Interviewer: A phenylalanine in a loop beside several helices marks our site on the PRD domain of the transcription antiterminator LacT from Lacticaseibacillus casei.

The target is: NIPIDVVTTTYEIIDVAQKQYRLKVLDYIYITLSDHIYEAYKRYQAGTYQETMVPDFHIQYPAEYAVAKQALQIIATNLGVQFPQSEIKNLALHFINASGEDDGE

The starting nanobody, numbered sequentially along its chain, is: EVQLLESGGGEVQPGGSLRLSCAASGFTISSYNMSWYRQAPGKQREWVSVIFINGRTAYAESVKGRFTISRDNAKNTLYLQMSSLRAEDTAVYYCAKWSLGGTSDFDYWGQGTLVTVKP

Modelled complex:
């Protein structure tokens, strides 16, 4: 069970993506992003959080990276956890994966 | 059990071509971002290429225009077509499955396949 504050945080992030950045996203992102945020939260609190080996795609996917940067701030405000900056890469992948749009190949 | 089995490595002259394969079992490759990494002797593993769930691709700058990632979903197999090979491409090449929802950046399962580009 995912805590309600994680669920509402996830919905706020997706709302930013859709309204501020006009990203069209597939519905499964609600599940994958909330699962990710909750798992990341648990690992961070337990001291088992690990640095990602996913490369930086901000040049190719600038909107998704901008959303991910805001997501870190929203997570910090709502959940009280400051994930490392490398987490931007993981969060952006959720939006890259869930794109409902062909937006510049 | 998730398994990734790389093949197709070997020795090649500069300017030559090789096609690497990664046979996947225990999961459906079209449901994940699938990637190639490589590790030269004495160096850290570096990212080479990714094919995203939606079919889009991205490449490390050092391989753009020379390498092509693809997948055959019916065969559950990932490919890396390498051309215009250089000595700097000598490495063990690894297939990787990226995580969708965890904090780890990917599942790393392959043993690798050695590509040697002769001087």
């Amino acid at each position: 069970n995912i805590p309600i504050d994680v669920v509402t945080t996830t919905y706020e992030i997706i709302d930013v993506a859709q309204k501020q950045y006009r990203l069209k996203v597939l519905d499964y992102i609600y599940i994958t992003l909330s699962d990710h945020i909750y798992e990341a939260y648990k690992r961070y609190q337990a001291g088992t959080y690990q640095e990602t080996m996913v490369p930086d795609f901000h040049i190719q996917y600038p909107a998704e990276y901008a959303v991910a940067k805001q997501a870190l701030q929203i997570i910090a405000t709502n959940l009280g956890v400051q994930f490392p900056q490398s987490e931007i890469k993981n969060l952006a992948l959720h939006f890259i994966n869930a794109s409902g749009e062909d937006d510049g190949e | 059990e998730v398994q990734l089995l790389e093949s197709g490595g070997g020795e090649v002259q500069p300017g030559g071509s090789l096609r690497l394969s990664c046979a996947a079992s225990g999961f459906t490759i079209s449901s994940y971002n699938m990637s190639w990494y490589r590790q030269a002797p004495g160096k850290q593993r570096e990212w080479v290429s990714v094919i995203f769930i939606n079919g889009r691709t991205a490449y490390a700058e050092s391989v753009k225009g020379r390498f092509t990632i693809s997948r055959d979903n019916a065969k559950n197999t990932l490919y890396l077509q390498m051309s215009s090979l250089r000595a700097e491409d000598t490495a063990v090449y690894y297939c990787a499955k990226w995580s969708l929802g965890g904090t780890s950046d990917f599942d790393y399962w392959g043993q690798g396949t050695l590509v040697t580009v002769k001087p």

How do they meet?

Designer: That residue, target Phe57, is surrounded by binder Trp47, Val50, Phe52, Ala58 and Trp98. The binder's CDR2 and CDR3 loops also reach the target helix bearing Leu93, His94 and Asn97. All structures and outcomes here are computed, not measured.

Interviewer: What does Leu100Ser/Gly101Gln/Thr103Ser/Phe106Ala do in CDR3?

Designer: It is computed to be neutral, so the start remains our reference, the best design so far. The pose shifts and Gln101 hydrogen-bonds to target Tyr28 and Asn97, perhaps offsetting contacts the other replacements lose with target His94, Arg43 and Met53.

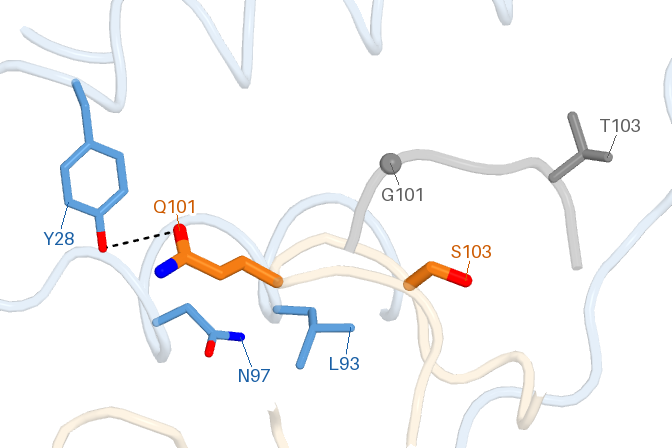
Gly101Gln and Thr103Ser, with old side chains gray, new ones orange and target Tyr28, Leu93 and Asn97 blue. The close-ups each come from a single predicted structure, whose polar contacts are dashed; only those that persist from model to model count as bonds in the text.

Interviewer: And Val50Ile/Arg56Leu/Asp105Leu?

Designer: This round is predicted to weaken binding. Ile50 still meets target Phe57, and Leu56 trades target Asp102 for Tyr61. Leucine cannot make binder Asp105's hydrogen bonds to the target backbone at Met53 and Val54, one plausible cost in a shifted pose.

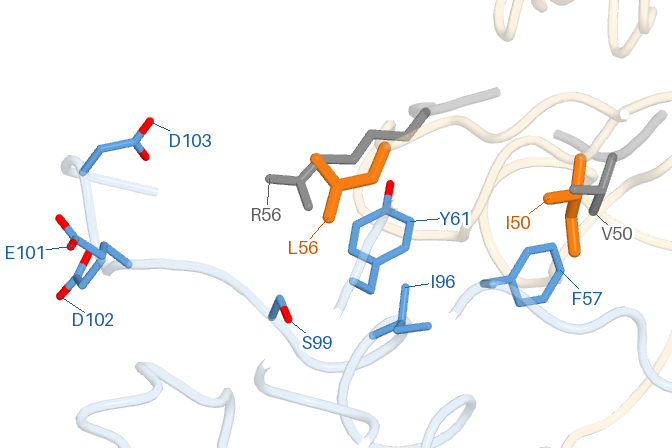
Arg56Leu and Val50Ile near target Phe57, Tyr61 and Asp102.

Interviewer: What about Gly101Arg?

Designer: It is expected to enhance affinity and becomes the reference. Glycine only grazes target His36 and His94, whereas the long, positive arginine forms salt bridges with target Asp35 and Glu39. These apparently outweigh repulsion from nearby target Lys42.

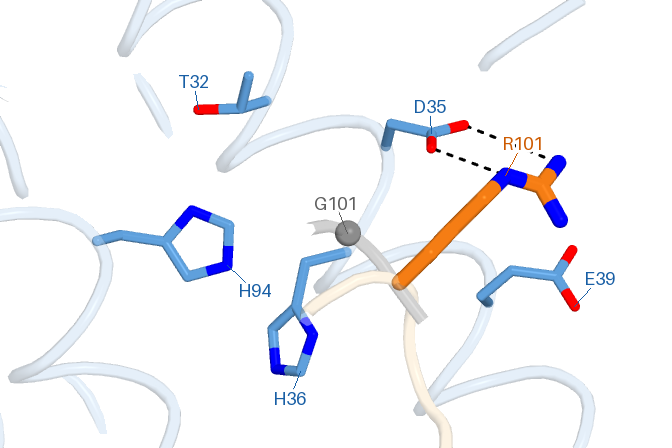
Gly101Arg beside target Asp35, His36 and Glu39.

Interviewer: How does Thr103Ser/Ser104Tyr/Phe106Ile compare?

Designer: Predicted binding is about the same, so the reference stays. Ser103 hydrogen-bonds to target Arg43 and Asn90, and Tyr104 lies against target Leu93 and His94. In exchange, Ile106 hardly reaches target Met53, and binder Leu100 loses its bond to His94.

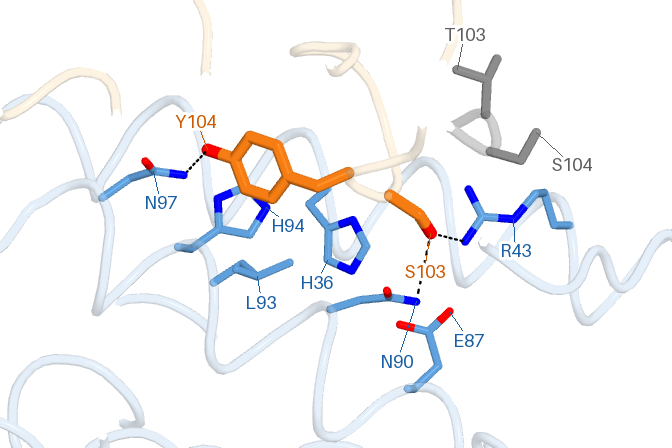
Thr103Ser and Ser104Tyr among target Arg43, Asn90, Leu93 and His94.

Interviewer: And Leu100Ser/Arg101Glu/Phe106Ala?

Designer: The combination is predicted to destabilize the complex. Reversing the charge removes the salt bridges, and Glu101 sits by target Tyr28 and Asn97 as the pose shifts. Ser100 and Ala106 also lose their contacts, so charge may not be the whole explanation.

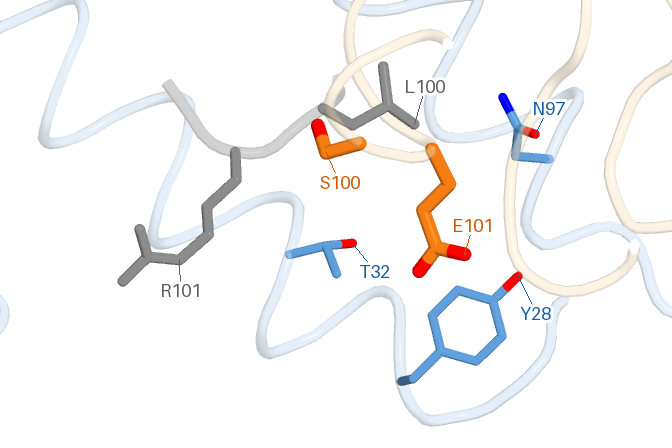
Arg101Glu and Leu100Ser with target Tyr28, Thr32 and Asn97.

Interviewer: What happens with Ile53Phe/Leu100Ser/Ser104Leu/Phe106Ala?

Designer: Expected affinity hardly changes, and nothing is kept. In a shifted pose, Phe53 adds target Tyr28, while Leu104 takes over binder Leu100's packing against target Leu93 and His94. Binder Arg101 loses its bridge to target Asp35, so gains and losses may cancel.

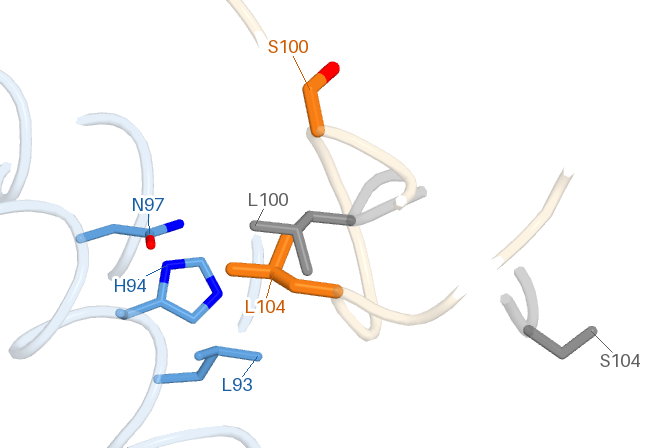
Ser104Leu and Leu100Ser with target Leu93, His94 and Asn97.

Interviewer: And Ile53Phe/Ser99Ala/Gly102Phe/Ser104Tyr?

Designer: This set is predicted to strengthen binding, and all four enter the reference. The binder repositions, with Phe102 against target Tyr28, Thr32, His94 and Asn97, and Tyr104 against target Met53, Val54 and Pro55. Phe53 stays on target Asn97, and Ala99 has no lasting contact. Rings replacing tiny residues probably bury more surface, though no replacement is isolated.

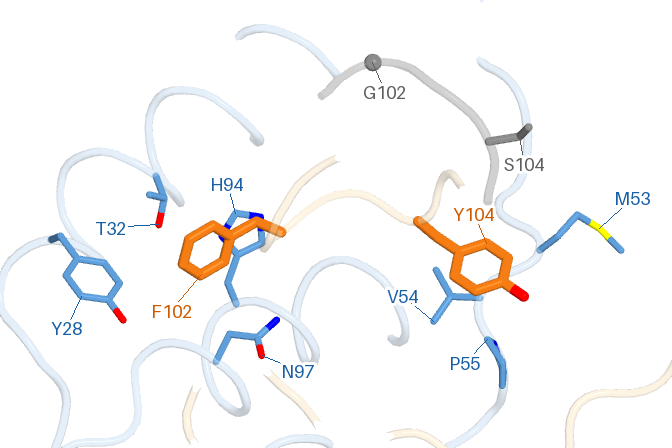
Gly102Phe and Ser104Tyr with target Tyr28, Val54, Pro55 and His94.

Interviewer: What of Ser31Asp/Phe102Asn/Tyr104Leu?

Designer: It is computed to make little difference and is not retained. Asn102 packs less widely but hydrogen-bonds to target Asn97, while Leu104 keeps tyrosine's partners. Asp31, in CDR1, makes no consistent contact.

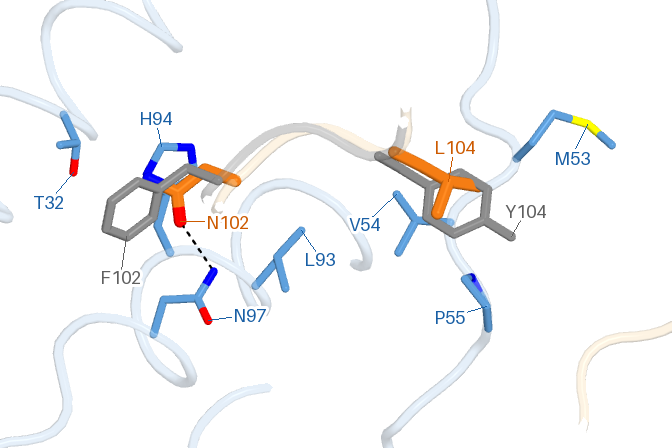
Phe102Asn and Tyr104Leu near target Val54, His94 and Asn97.

Interviewer: And Phe53Ser/Arg56Tyr/Arg101Gln?

Designer: These are expected to reduce affinity. Ser53 and Gln101 still reach target Asn97 as the pose shifts. Tyr56 keeps target Tyr61, but an uncharged ring cannot replace arginine's salt bridges to target Glu64 and Asp103, a likely part of the loss.

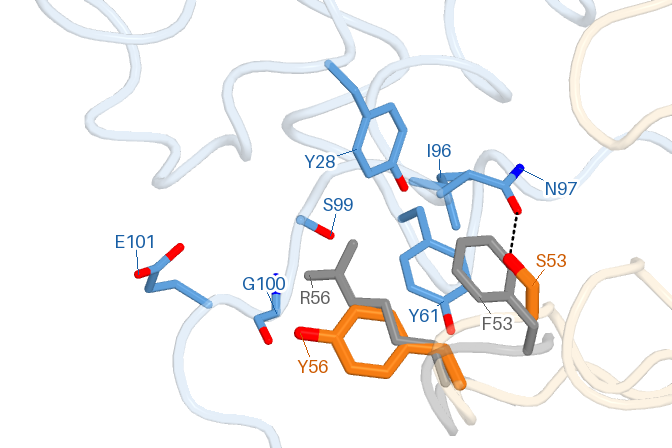
Arg56Tyr and Phe53Ser beside target Tyr61, Asn97 and Gly100.

Interviewer: How does Thr57Ile/Phe102Asn/Tyr104Met/Phe106Ile fare?

Designer: It is computed to be unfavorable. Ile57 preserves the backbone bond to target Tyr61, but Asn102 gives up target Tyr28 and Thr32, and Met104 exchanges target Met53 and Pro55 for Asn90 and Leu93. Since Asn102 was tolerated alongside Leu104, the flexible methionine is one suspect.

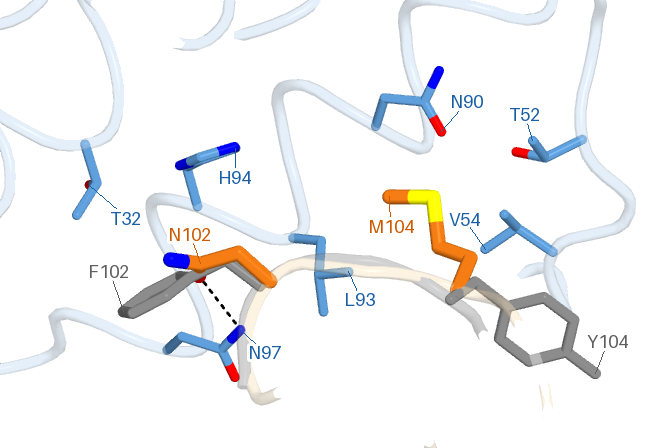
Phe102Asn and Tyr104Met with target Val54, Asn90 and His94.

Interviewer: And Phe53Ile/Phe102Trp/Tyr104Met?

Designer: This round is predicted to diminish binding. Ile53 only brushes target Asn97, Trp102 loses target Tyr28 and Asn97 despite its larger ring, and Met104 loses target Met53. Thinner packing at any of these positions could contribute.

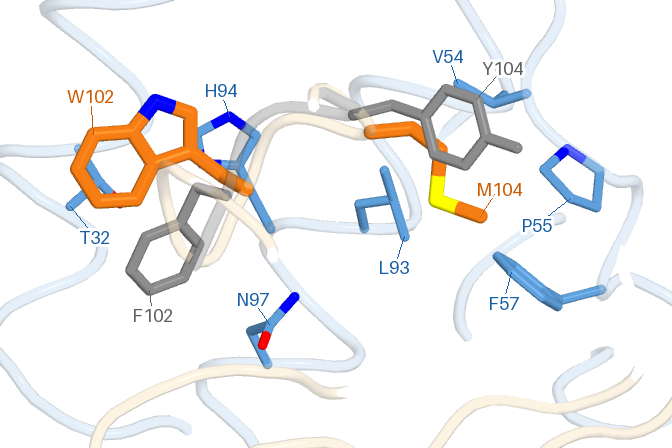
Phe102Trp and Tyr104Met near target Thr32, Pro55 and His94.

Interviewer: What about Leu100Ser alone?

Designer: Predicted binding is essentially unchanged, and the reference stands. Neither side chain holds on to the target in this pose, which suggests the leucine is now dispensable.

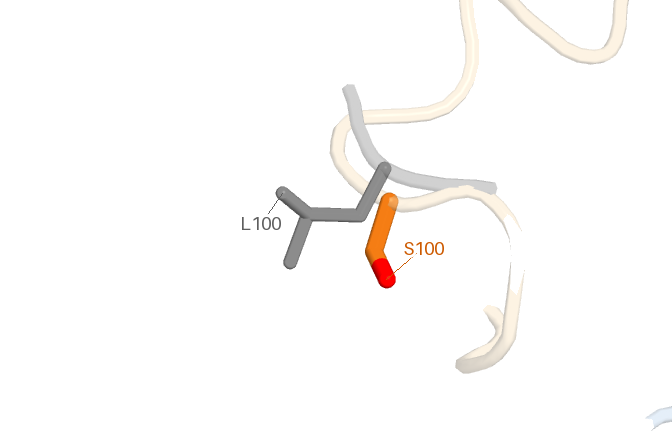
Leu100Ser, with no target residue close enough to draw.

Interviewer: And Ile29Leu/Phe102Asn/Tyr104Leu?

Designer: Expected affinity stays level, so none is adopted. Binder position 29 has no regular target partner either way. Again Asn102 swaps some packing for a hydrogen bond to target Asn97, and Leu104 covers the same loop residues as tyrosine.

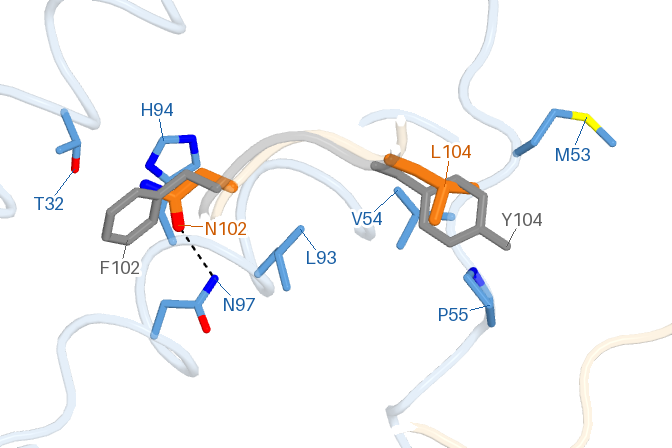
Phe102Asn and Tyr104Leu beside target Met53, Pro55 and Asn97.

Interviewer: What does Trp98Ala/Leu100Ser/Tyr104Leu/Phe106Ile do?

Designer: It is predicted to destabilize the complex severely. Ala98 loses tryptophan's contact with target Leu93, although Leu104 now reaches that residue. Ser100 and Leu104 were tolerated earlier and position 106 is disengaged, so I infer that removing the large Trp98 ring is the main cost.

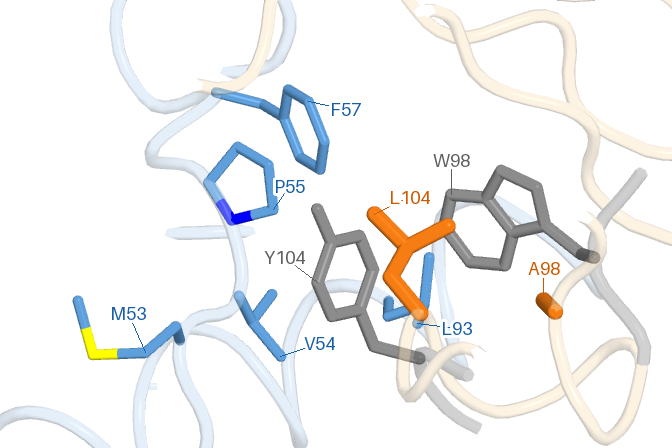
Tyr104Leu and Trp98Ala with target Pro55, Phe57 and Leu93.

Interviewer: And Phe52Met/Arg56Thr/Thr57Lys/Ala58Thr, in CDR2?

Designer: That is expected to reduce affinity sharply. Met52 keeps most of phenylalanine's partners, but Thr56 loses the salt bridges and the bond to target Ile96. The pose shifts, and the binder backbone bonds to target Gln60 and Tyr61 disappear. A new bond from Thr58 to target Tyr61 apparently cannot compensate.

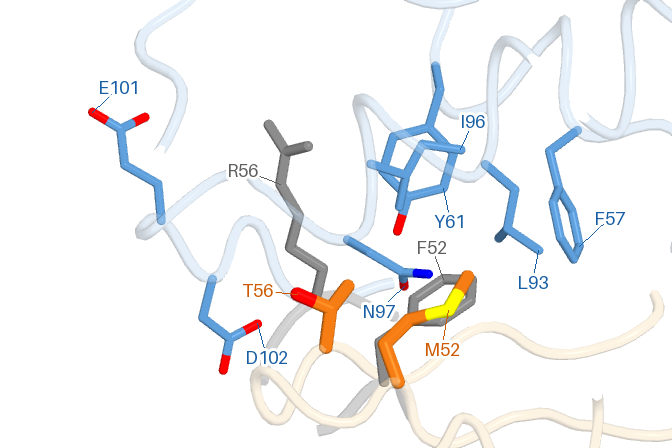
Arg56Thr and Phe52Met among target Phe57, Tyr61 and Ile96.

Interviewer: How about Ser31Asp/Thr103Ser/Phe106Ile?

Designer: It is predicted to boost binding and becomes the reference. The new residues' contacts do not explain why, since only Ser103 even grazes the target, at Leu93. The effect may be indirect: binder Tyr104 leaves target Met53, gains target Phe57 and Lys89, and hydrogen-bonds to the Lys89 backbone.

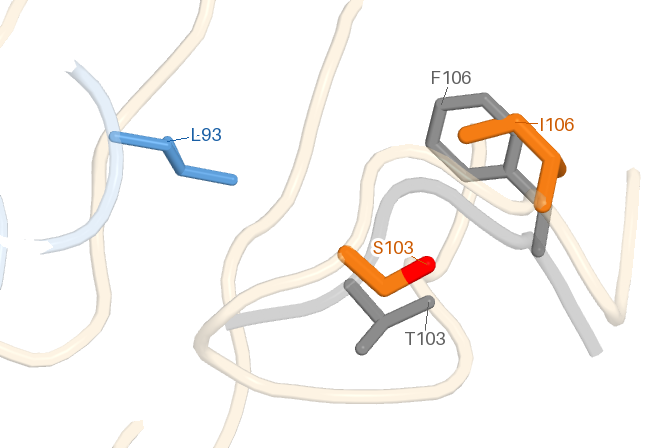
Thr103Ser and Phe106Ile with target Leu93.

Interviewer: And Tyr104Trp?

Designer: This replacement is computed to be highly unfavorable. Tryptophan keeps target Val54, Pro55 and Phe57 but loses Leu93 and Lys89, including the backbone bond. Bulkier and lacking the hydroxyl, it probably fits this spot poorly. The smaller leucine was tolerated, though before that bond had formed.

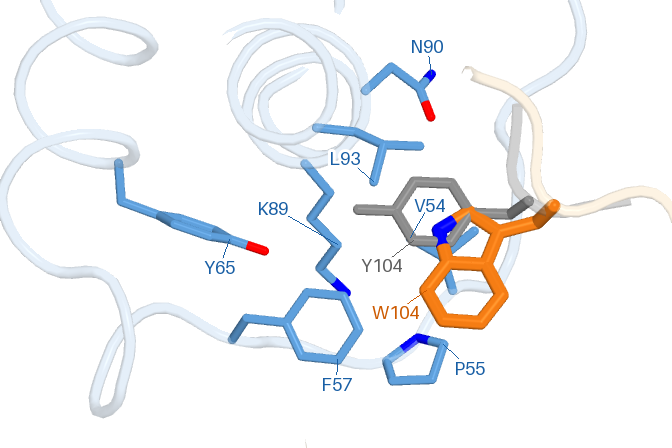
Tyr104Trp near target Pro55, Phe57, Lys89 and Leu93.

Interviewer: Which design comes out best overall?

Designer: The one carrying Ser31Asp/Ile53Phe/Ser99Ala/Gly101Arg/Gly102Phe/Thr103Ser/Ser104Tyr/Phe106Ile. Together these are predicted to strengthen binding greatly over the start, with a confidently modelled interface.

Its sequence is: EVQLLESGGGEVQPGGSLRLSCAASGFTISDYNMSWYRQAPGKQREWVSVIFFNGRTAYAESVKGRFTISRDNAKNTLYLQMSSLRAEDTAVYYCAKWALRFSYDIDYWGQGTLVTVKP

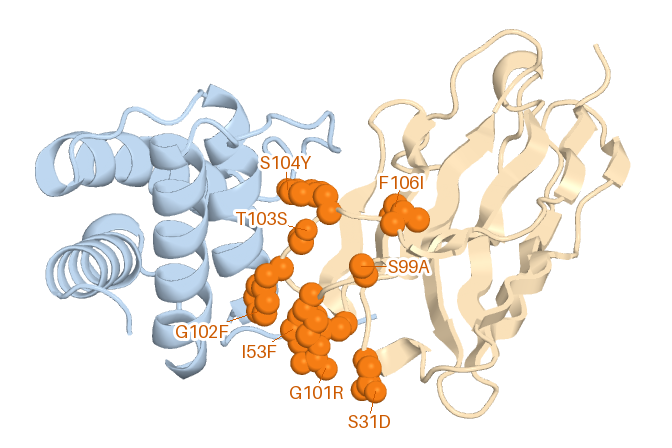
The whole final complex, target pale blue and binder pale orange, with side chains that differ from the start as orange spheres.

Interviewer: So what does this target want from a binder?

Designer: The predictions favor a hydrophobic core over target Phe57 and Leu93, built from binder Trp47, Val50, Phe52, Ala58 and Trp98. Beside it, they favor arginine at binder position 56 to pair with target Glu64 and Asp103, with the neighboring CDR2 backbone bonded to target Gln60 and Tyr61.

In CDR3, they favor tyrosine at 104, spanning the target's loop and helix, and phenylalanine at 102, although asparagine can be tolerated there. Binder Arg101 helps initially, apparently through salt bridges, but ends with only a backbone bond to target Asn97, so contacts need rechecking whenever the pose moves.

The clearest thing to avoid is tryptophan at 104. Combined replacements also argue against methionine there, shrinking Trp98, or removing the charge of Arg56.